# Tuning a nanobody against a cyanobacterial acyl carrier protein

The starting design is a nanobody (VHH) set against a mostly helical acyl carrier protein from Cyanobacteriota.

Target: MNTFESIQNTIYDVILMVIPYIEPEELQEDTDIFSLGLDSVNAMRLILHLQTEFGIGFGTADINFENFKTIANIARTVEQKVMLEMVSV

Starting nanobody: EVQLQASGGGLVQAGGSLRLSCAASGSSSSILAVAWYRQSPGKERELVAKSSDSYSEVADSVKGRFTISNDAAKNTVDLQMNSLKPEDTAVYYCNAAFLIRRGGRSYTENVWGQGTQVTVSS

Computed backbone of the complex, before any changes:
């Protein structure tokens, strides 16, 4: 199983938990999750859960529409943040 | 339990090459990223290289000589070391960031492998 797919699967699960009214079939790696009704409260919950699940911190520059628009974009952002944390021993 | 095994060390003459492998074993986990570190006697451990599926990077001191690569089929992360110098002599360690799923929740844990000795003779 490749690492990027594992990141995407975790993000998928978190999104369904945070926005329970989404039909699973509507949510794919390139789906614009804001078009599915992600509001500001649930967006914050998503960010907090991702930080906890992956052991990372999102800075102000990381939190924007483009980075969080799709599962694929979130996964790319998560991967970058995990790599940055690897310099701290 | 998740474990890492580093292998491939040995004795080699200056200018030679070695390939180290970091293999993961264990259940219910995914590797997010892997890093190779080394520690020479009397010195602090230093980062040599790191990689994820999309990104890789090597330290300036080994740039052009060391390459890190993933082998998804074997579930290993390899460090190819070319043009070895005596100053590359060290114990090499791998560290991985694991995504661990337990009870419907996930968390990330860093796990260290046992070291493998690389000795470069002049």
């Amino acid at each position: 199983m490749n690492t990027f797919e594992s990141i995407q699967n975790t993000i998928y699960d978190v999104i369904l938990m945070v926005i329970p009214y989404i039909e699973p079939e509507e949510l794919q790696e390139d789906t614009d999750i804001f078009s599915l009704g992600l509001d500001s409260v649930n967006a914050m919950r998503l960010i907090l859960h991702l930080q906890t699940e992956f052991g990372i911190g999102f800075g102000t520059a990381d939190i924007n529409f483009e980075n969080f628009k799709t599962i694929a974009n979130i996964a790319r952002t998560v991967e970058q943040k995990v790599m940055l944390e690897m310099v701290s021993v | 339990e998740v474990q890492l095994q580093a292998s491939g060390g040995g004795l080699v003459q200056a200018g030679g090459s070695l390939r180290l492998s970091c293999a993961a074993s264990g259940s219910s986990s995914s590797i997010l990223a892997v890093a190779w570190y080394r520690q020479s006697p009397g010195k602090e451990r230093e980062l040599v290289a790191k990689s994820s599926d999309s990104y890789s990077e090597v330290a300036d001191s080994v740039k052009g000589r060391f390459t890190i690569s993933n082998d998804a089929a074997k579930n290993t992360v390899d460090l190819q070391m070319n043009s070895l110098k005596p100053e590359d002599t060290a114990v090499y360690y791998c560290n991985a960031a694991f995504l661990i799923r337990r009870g419907g929740r996930s968390y990330t844990e860093n796990v260290w492998g046992q070291g493998t000795q690389v000795t470069v003779s002049s």

Numbering runs sequentially along each chain, not by an antibody scheme. CDR1 sits against target Thr3, Ile7, Val82 and Met86, while CDR2 meets Glu79, Gln80 and Met83. CDR3 reaches target Thr10, Asp13, Glu53 and Phe54, and the framework meets the target's tail.

All structures and binding effects here, however plausible, are computed rather than measured. Each variant is compared with the parent, the best design so far.

## p.Tyr55Trp

Binder Tyr55, in CDR2, lies against target Glu79 and Gln80, hydrogen bonding to the latter. How does a larger ring fare?

Prediction: The modelled interface deteriorates. No reliable binding arrangement emerges, perhaps because tryptophan is too bulky here.

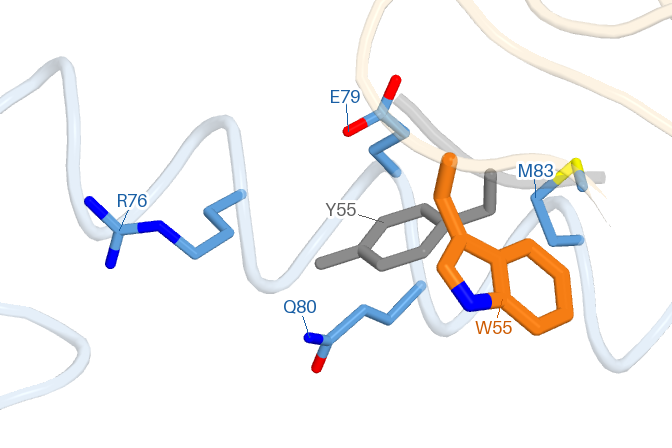
The p.Tyr55Trp site near target Glu79, Gln80 and Met83, with the old side chain gray, the new one orange and target residues blue. The close-ups each come from a single predicted structure, whose polar contacts are dashed; the discussion ignores those that don't recur across predictions.

## p.Tyr55Thr

What if small, polar threonine replaces the same ring beside target Glu79 and Gln80?

Prediction: The variant about ties with the parent. Thr55 only grazes target Met83, suggesting that tyrosine's contacts are dispensable.

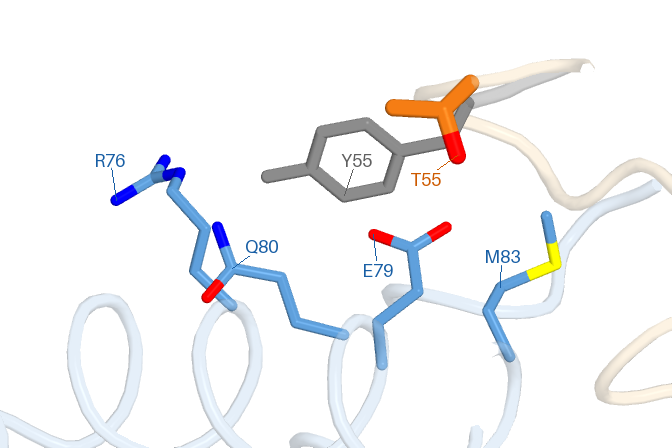
Binder p.Tyr55Thr beside target Glu79, Gln80 and Met83.

## p.Ser51Ala

Binder Ser51, in CDR2, just brushes target Met83. Does its hydroxyl matter?

Prediction: The modelled interface holds steady. Ala51 lightly touches target Met1 and Met83, so the hydroxyl seems to contribute little.

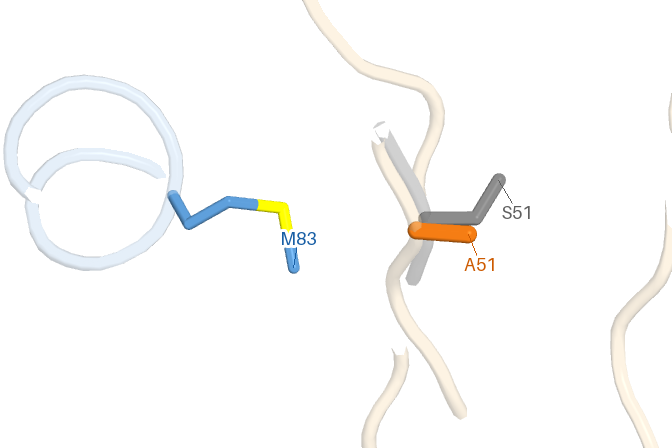
Binder p.Ser51Ala near target Met83.

## p.Tyr55Asp

How does a negative charge do where binder Tyr55 meets target Glu79 and Gln80?

Prediction: It comes out about even. Asp55 makes only glancing contact with target Met83, and may be too short to crowd acidic Glu79.

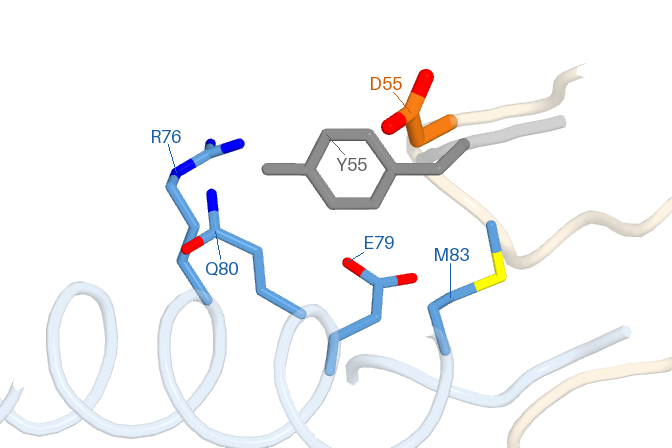
Binder p.Tyr55Asp with target Glu79, Gln80 and Met83.

## p.Leu99Val

In CDR3, binder Leu99 rests against target Phe54. Can a shorter hydrophobic side chain do that job?

Prediction: Valine comes out far behind, with no dependable placement of the binder. Leucine's reach to the ring probably matters.

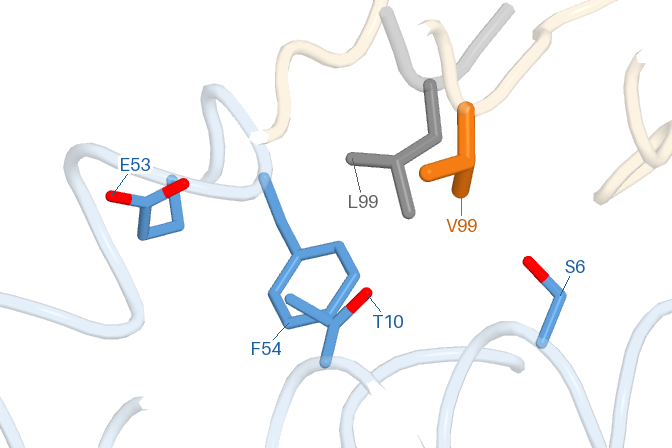
Binder p.Leu99Val near target Thr10 and Phe54.

## p.Ser51Pro

What does rigid proline do in place of binder Ser51, with its faint contact to target Met83?

Prediction: The modelled interface deteriorates. Pro51 meets target Glu79, but the binder repositions and its Ser52 loses hold of Glu79 and Met83. Proline's constrained backbone may distort CDR2.

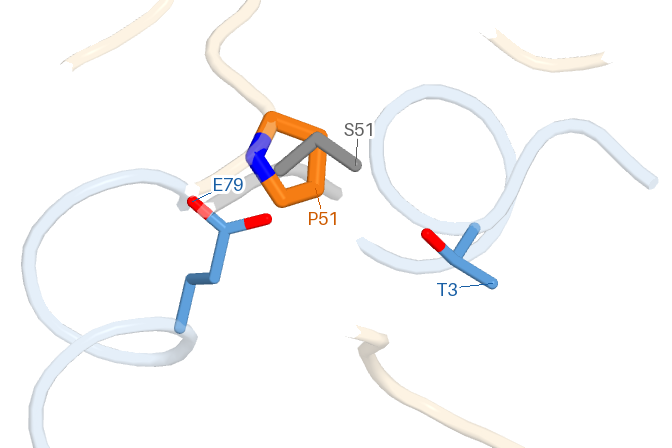
Binder p.Ser51Pro near target Thr3 and Glu79, with the old binder overlaid on the new pose.

## p.Tyr55Leu

Leucine cannot make binder Tyr55's hydrogen bond to target Gln80. How does this aliphatic replacement compare?

Prediction: It comes out ahead, and p.Tyr55Leu joins the parent. Leu55 keeps contact with target Glu79 and Gln80 and adds Met83. A medium-sized hydrophobic group probably fits against the methionine better than the rings or short polar residues do.

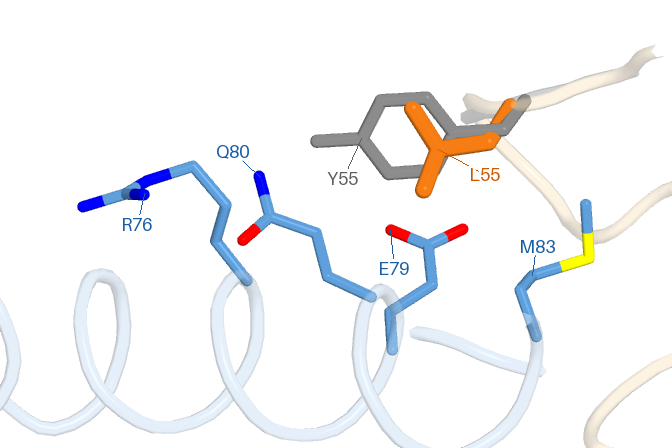
Binder p.Tyr55Leu alongside target Glu79, Gln80 and Met83.

## p.Ser106Thr

Binder Ser106, in CDR3, leans on target Glu53. What does an extra methyl group do?

Prediction: The variant falls behind. Thr106 touches target Thr10 and makes a backbone hydrogen bond to Glu53, while binder Thr108 loses one with Glu53. These exchanges do not clearly explain the decline.

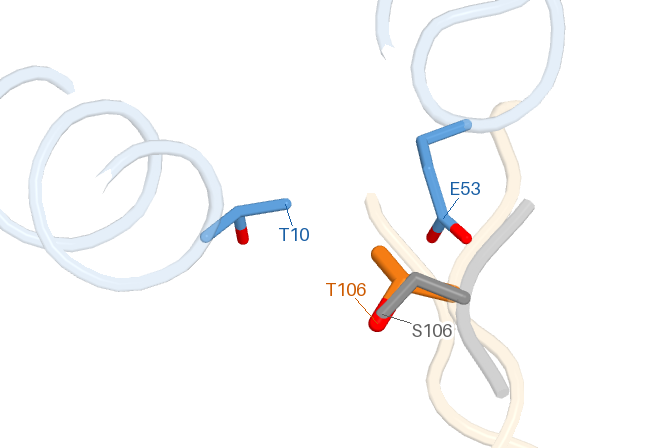
Binder p.Ser106Thr with target Thr10 and Glu53.

## p.Asp53Val

Binder Asp53, in CDR2, hydrogen bonds to target Thr3 and the backbone of Thr3 and Phe4, while its own backbone bonds to Glu79. Can valine substitute?

Prediction: The modelled interface is about as good as before. Val53 nestles against target Thr3 and Phe4 and keeps the Glu79 bond, so nonpolar contact may offset the lost hydrogen bonds.

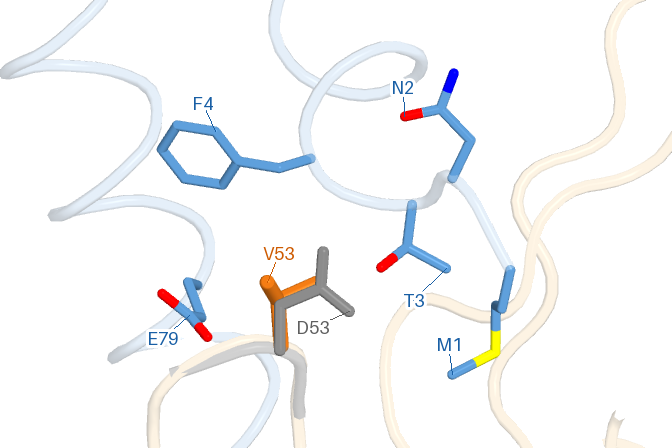
Binder p.Asp53Val near target Thr3, Phe4 and Glu79.

## p.Leu99Lys

What happens when long, charged lysine replaces binder Leu99 against target Phe54?

Prediction: The modelled interface deteriorates sharply. Lys99 contacts target Thr10 instead of Phe54. Taken with valine, this suggests the site needs both reach and a nonpolar tip.

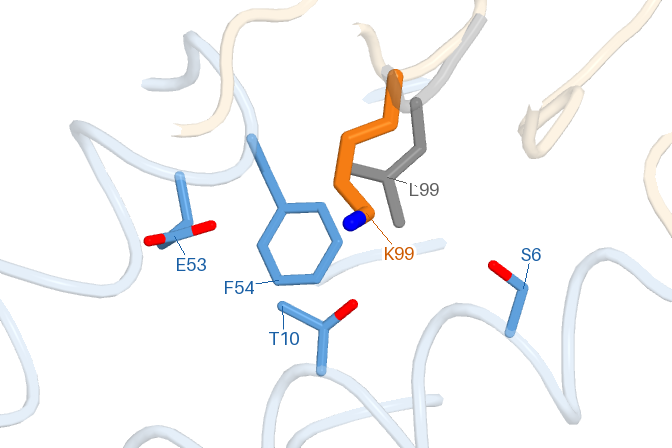
Binder p.Leu99Lys near target Thr10 and Phe54.

## p.Ser52Met

Binder Ser52, in CDR2, hydrogen bonds to target Glu79 and touches Met83. How does a long, nonpolar side chain compare?

Prediction: Methionine comes out behind. It adds contacts with target Thr3 and Val82, but the hydrogen bond disappears and binder Asp53 ends up near like-charged Glu79. Those costs probably outweigh the extra packing.

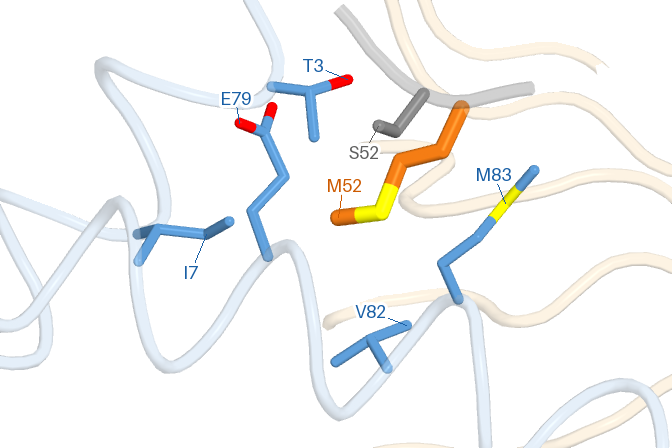
Binder p.Ser52Met among target Thr3, Glu79, Val82 and Met83.

## p.Ala96Asp

Binder Ala96, at the base of CDR3, skims target Met86. What does a carboxylate do here?

Prediction: The modelled interface deteriorates. Asp96 finds no lasting target partner, and its charge is probably unwelcome near methionine.

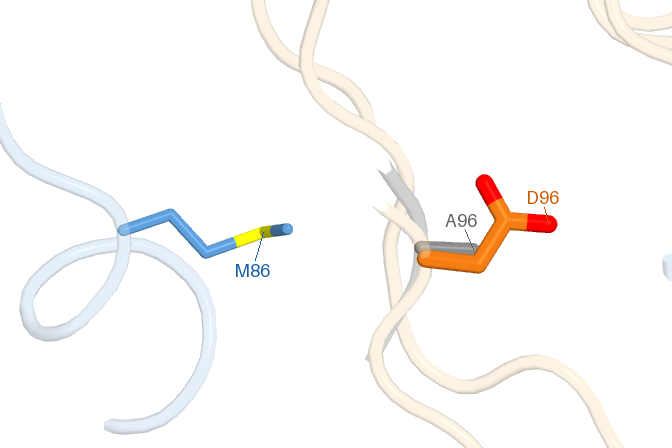
Binder p.Ala96Asp near target Met86.

## p.Leu32Glu

In CDR1, binder Leu32 sits among target Thr3, Ile7 and Val82. How does glutamate fare there?

Prediction: It lands far behind, and the complex cannot be modelled with confidence. Burying a charge in this largely nonpolar patch is the likely cost.

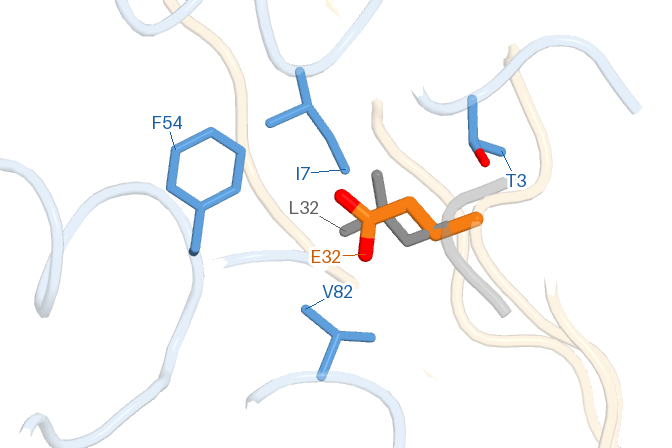
Binder p.Leu32Glu among target Thr3, Ile7, Phe54 and Val82.

## p.Ser54Gly

Binder Ser54, in CDR2, hydrogen bonds to target Glu79 through both backbone and side chain. Is the backbone alone enough?

Prediction: The modelled interface deteriorates greatly, leaving no trustworthy arrangement. Glycine removes the hydroxyl and may also loosen the loop.

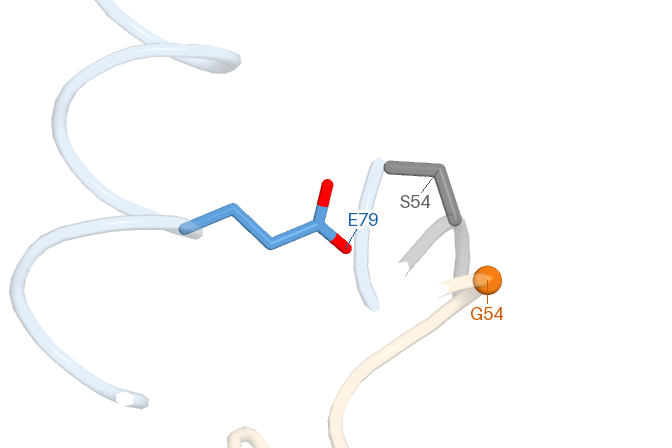
Binder p.Ser54Gly beside target Glu79.

## p.Asp53Thr

What if neutral threonine replaces binder Asp53, which bonds to target Thr3, Phe4 and Glu79?

Prediction: The variant draws roughly level. The binder settles differently, with Thr53 only brushing target Phe4, Glu5 and Glu79. New contacts from binder Ile31 to target Thr3, Phe4 and Glu5 may compensate.

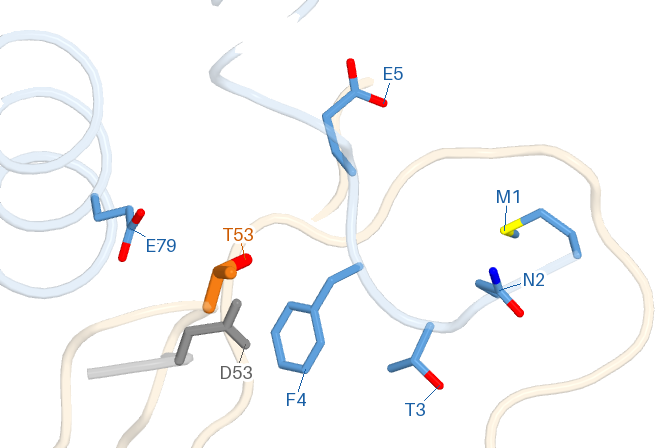
Binder p.Asp53Thr near target Thr3, Phe4, Glu5 and Glu79.

## p.Asn110Asp

Binder Asn110, in CDR3, lightly touches target Met86. Does swapping its amide for an acid matter?

Prediction: Aspartate comes out behind and keeps no consistent target contact. As at position 96, negative charge may suit the surroundings of Met86 poorly.

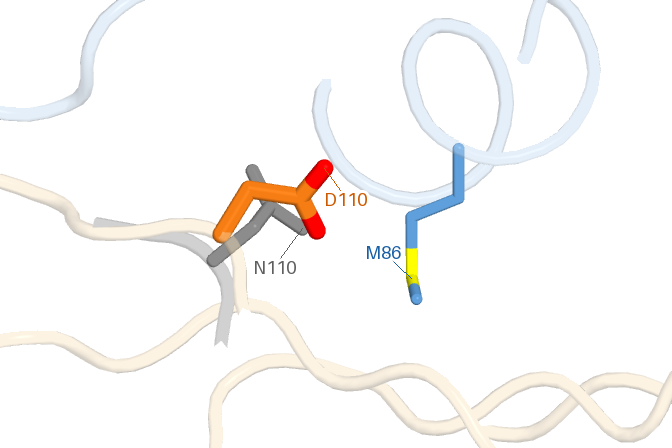
Binder p.Asn110Asp near target Met86.

## p.Ala97Val

Binder Ala97, in CDR3, scarcely reaches target Val82 and Met86. What does a larger, branched side chain do?

Prediction: The modelled interface improves greatly, and p.Ala97Val is kept. Val97 fits against both residues, probably filling a hydrophobic gap. Elsewhere, binder Ser106 gains a hydrogen bond to target Thr10, while binder Thr108 loses its bonds to the Glu53 backbone.

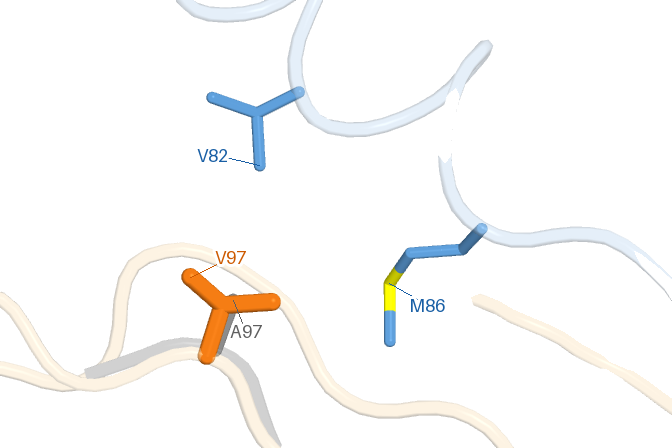
Binder p.Ala97Val with target Val82 and Met86.

## The resulting design

The best design is p.Tyr55Leu/p.Ala97Val. It comes out far ahead of the start in the prediction, with moderate confidence in the modelled interface.

Final nanobody: EVQLQASGGGLVQAGGSLRLSCAASGSSSSILAVAWYRQSPGKERELVAKSSDSLSEVADSVKGRFTISNDAAKNTVDLQMNSLKPEDTAVYYCNAVFLIRRGGRSYTENVWGQGTQVTVSS

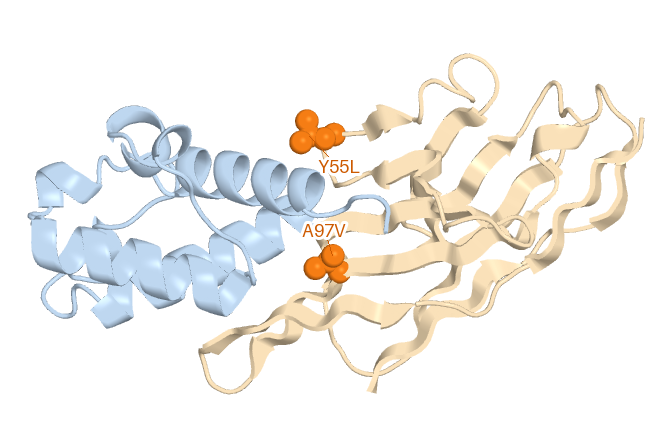
The whole final complex, target pale blue and binder pale orange, with the side chains of p.Tyr55Leu/p.Ala97Val as orange spheres.

## What this target wants

The predictions favor well-fitted aliphatic side chains on the target's nonpolar surface. That means binder Leu32 against target Ile7 and Val82, Val97 against Val82 and Met86, Leu99 against Phe54, and Leu55 against Met83.

They also favor small hydrogen-bond donors, binder Ser52 and Ser54, facing target Glu79, and serine over threonine at binder position 106. Binder position 53 is more forgiving, accepting valine or threonine. Binder Arg101 retains a salt bridge to target Asp13, though its value is untested.

The predictions argue against the charges tried at binder positions 32, 96, 99 and 110, a shorter side chain at 99, glycine at 54, proline at 51, and extra bulk such as methionine at 52 or tryptophan at 55.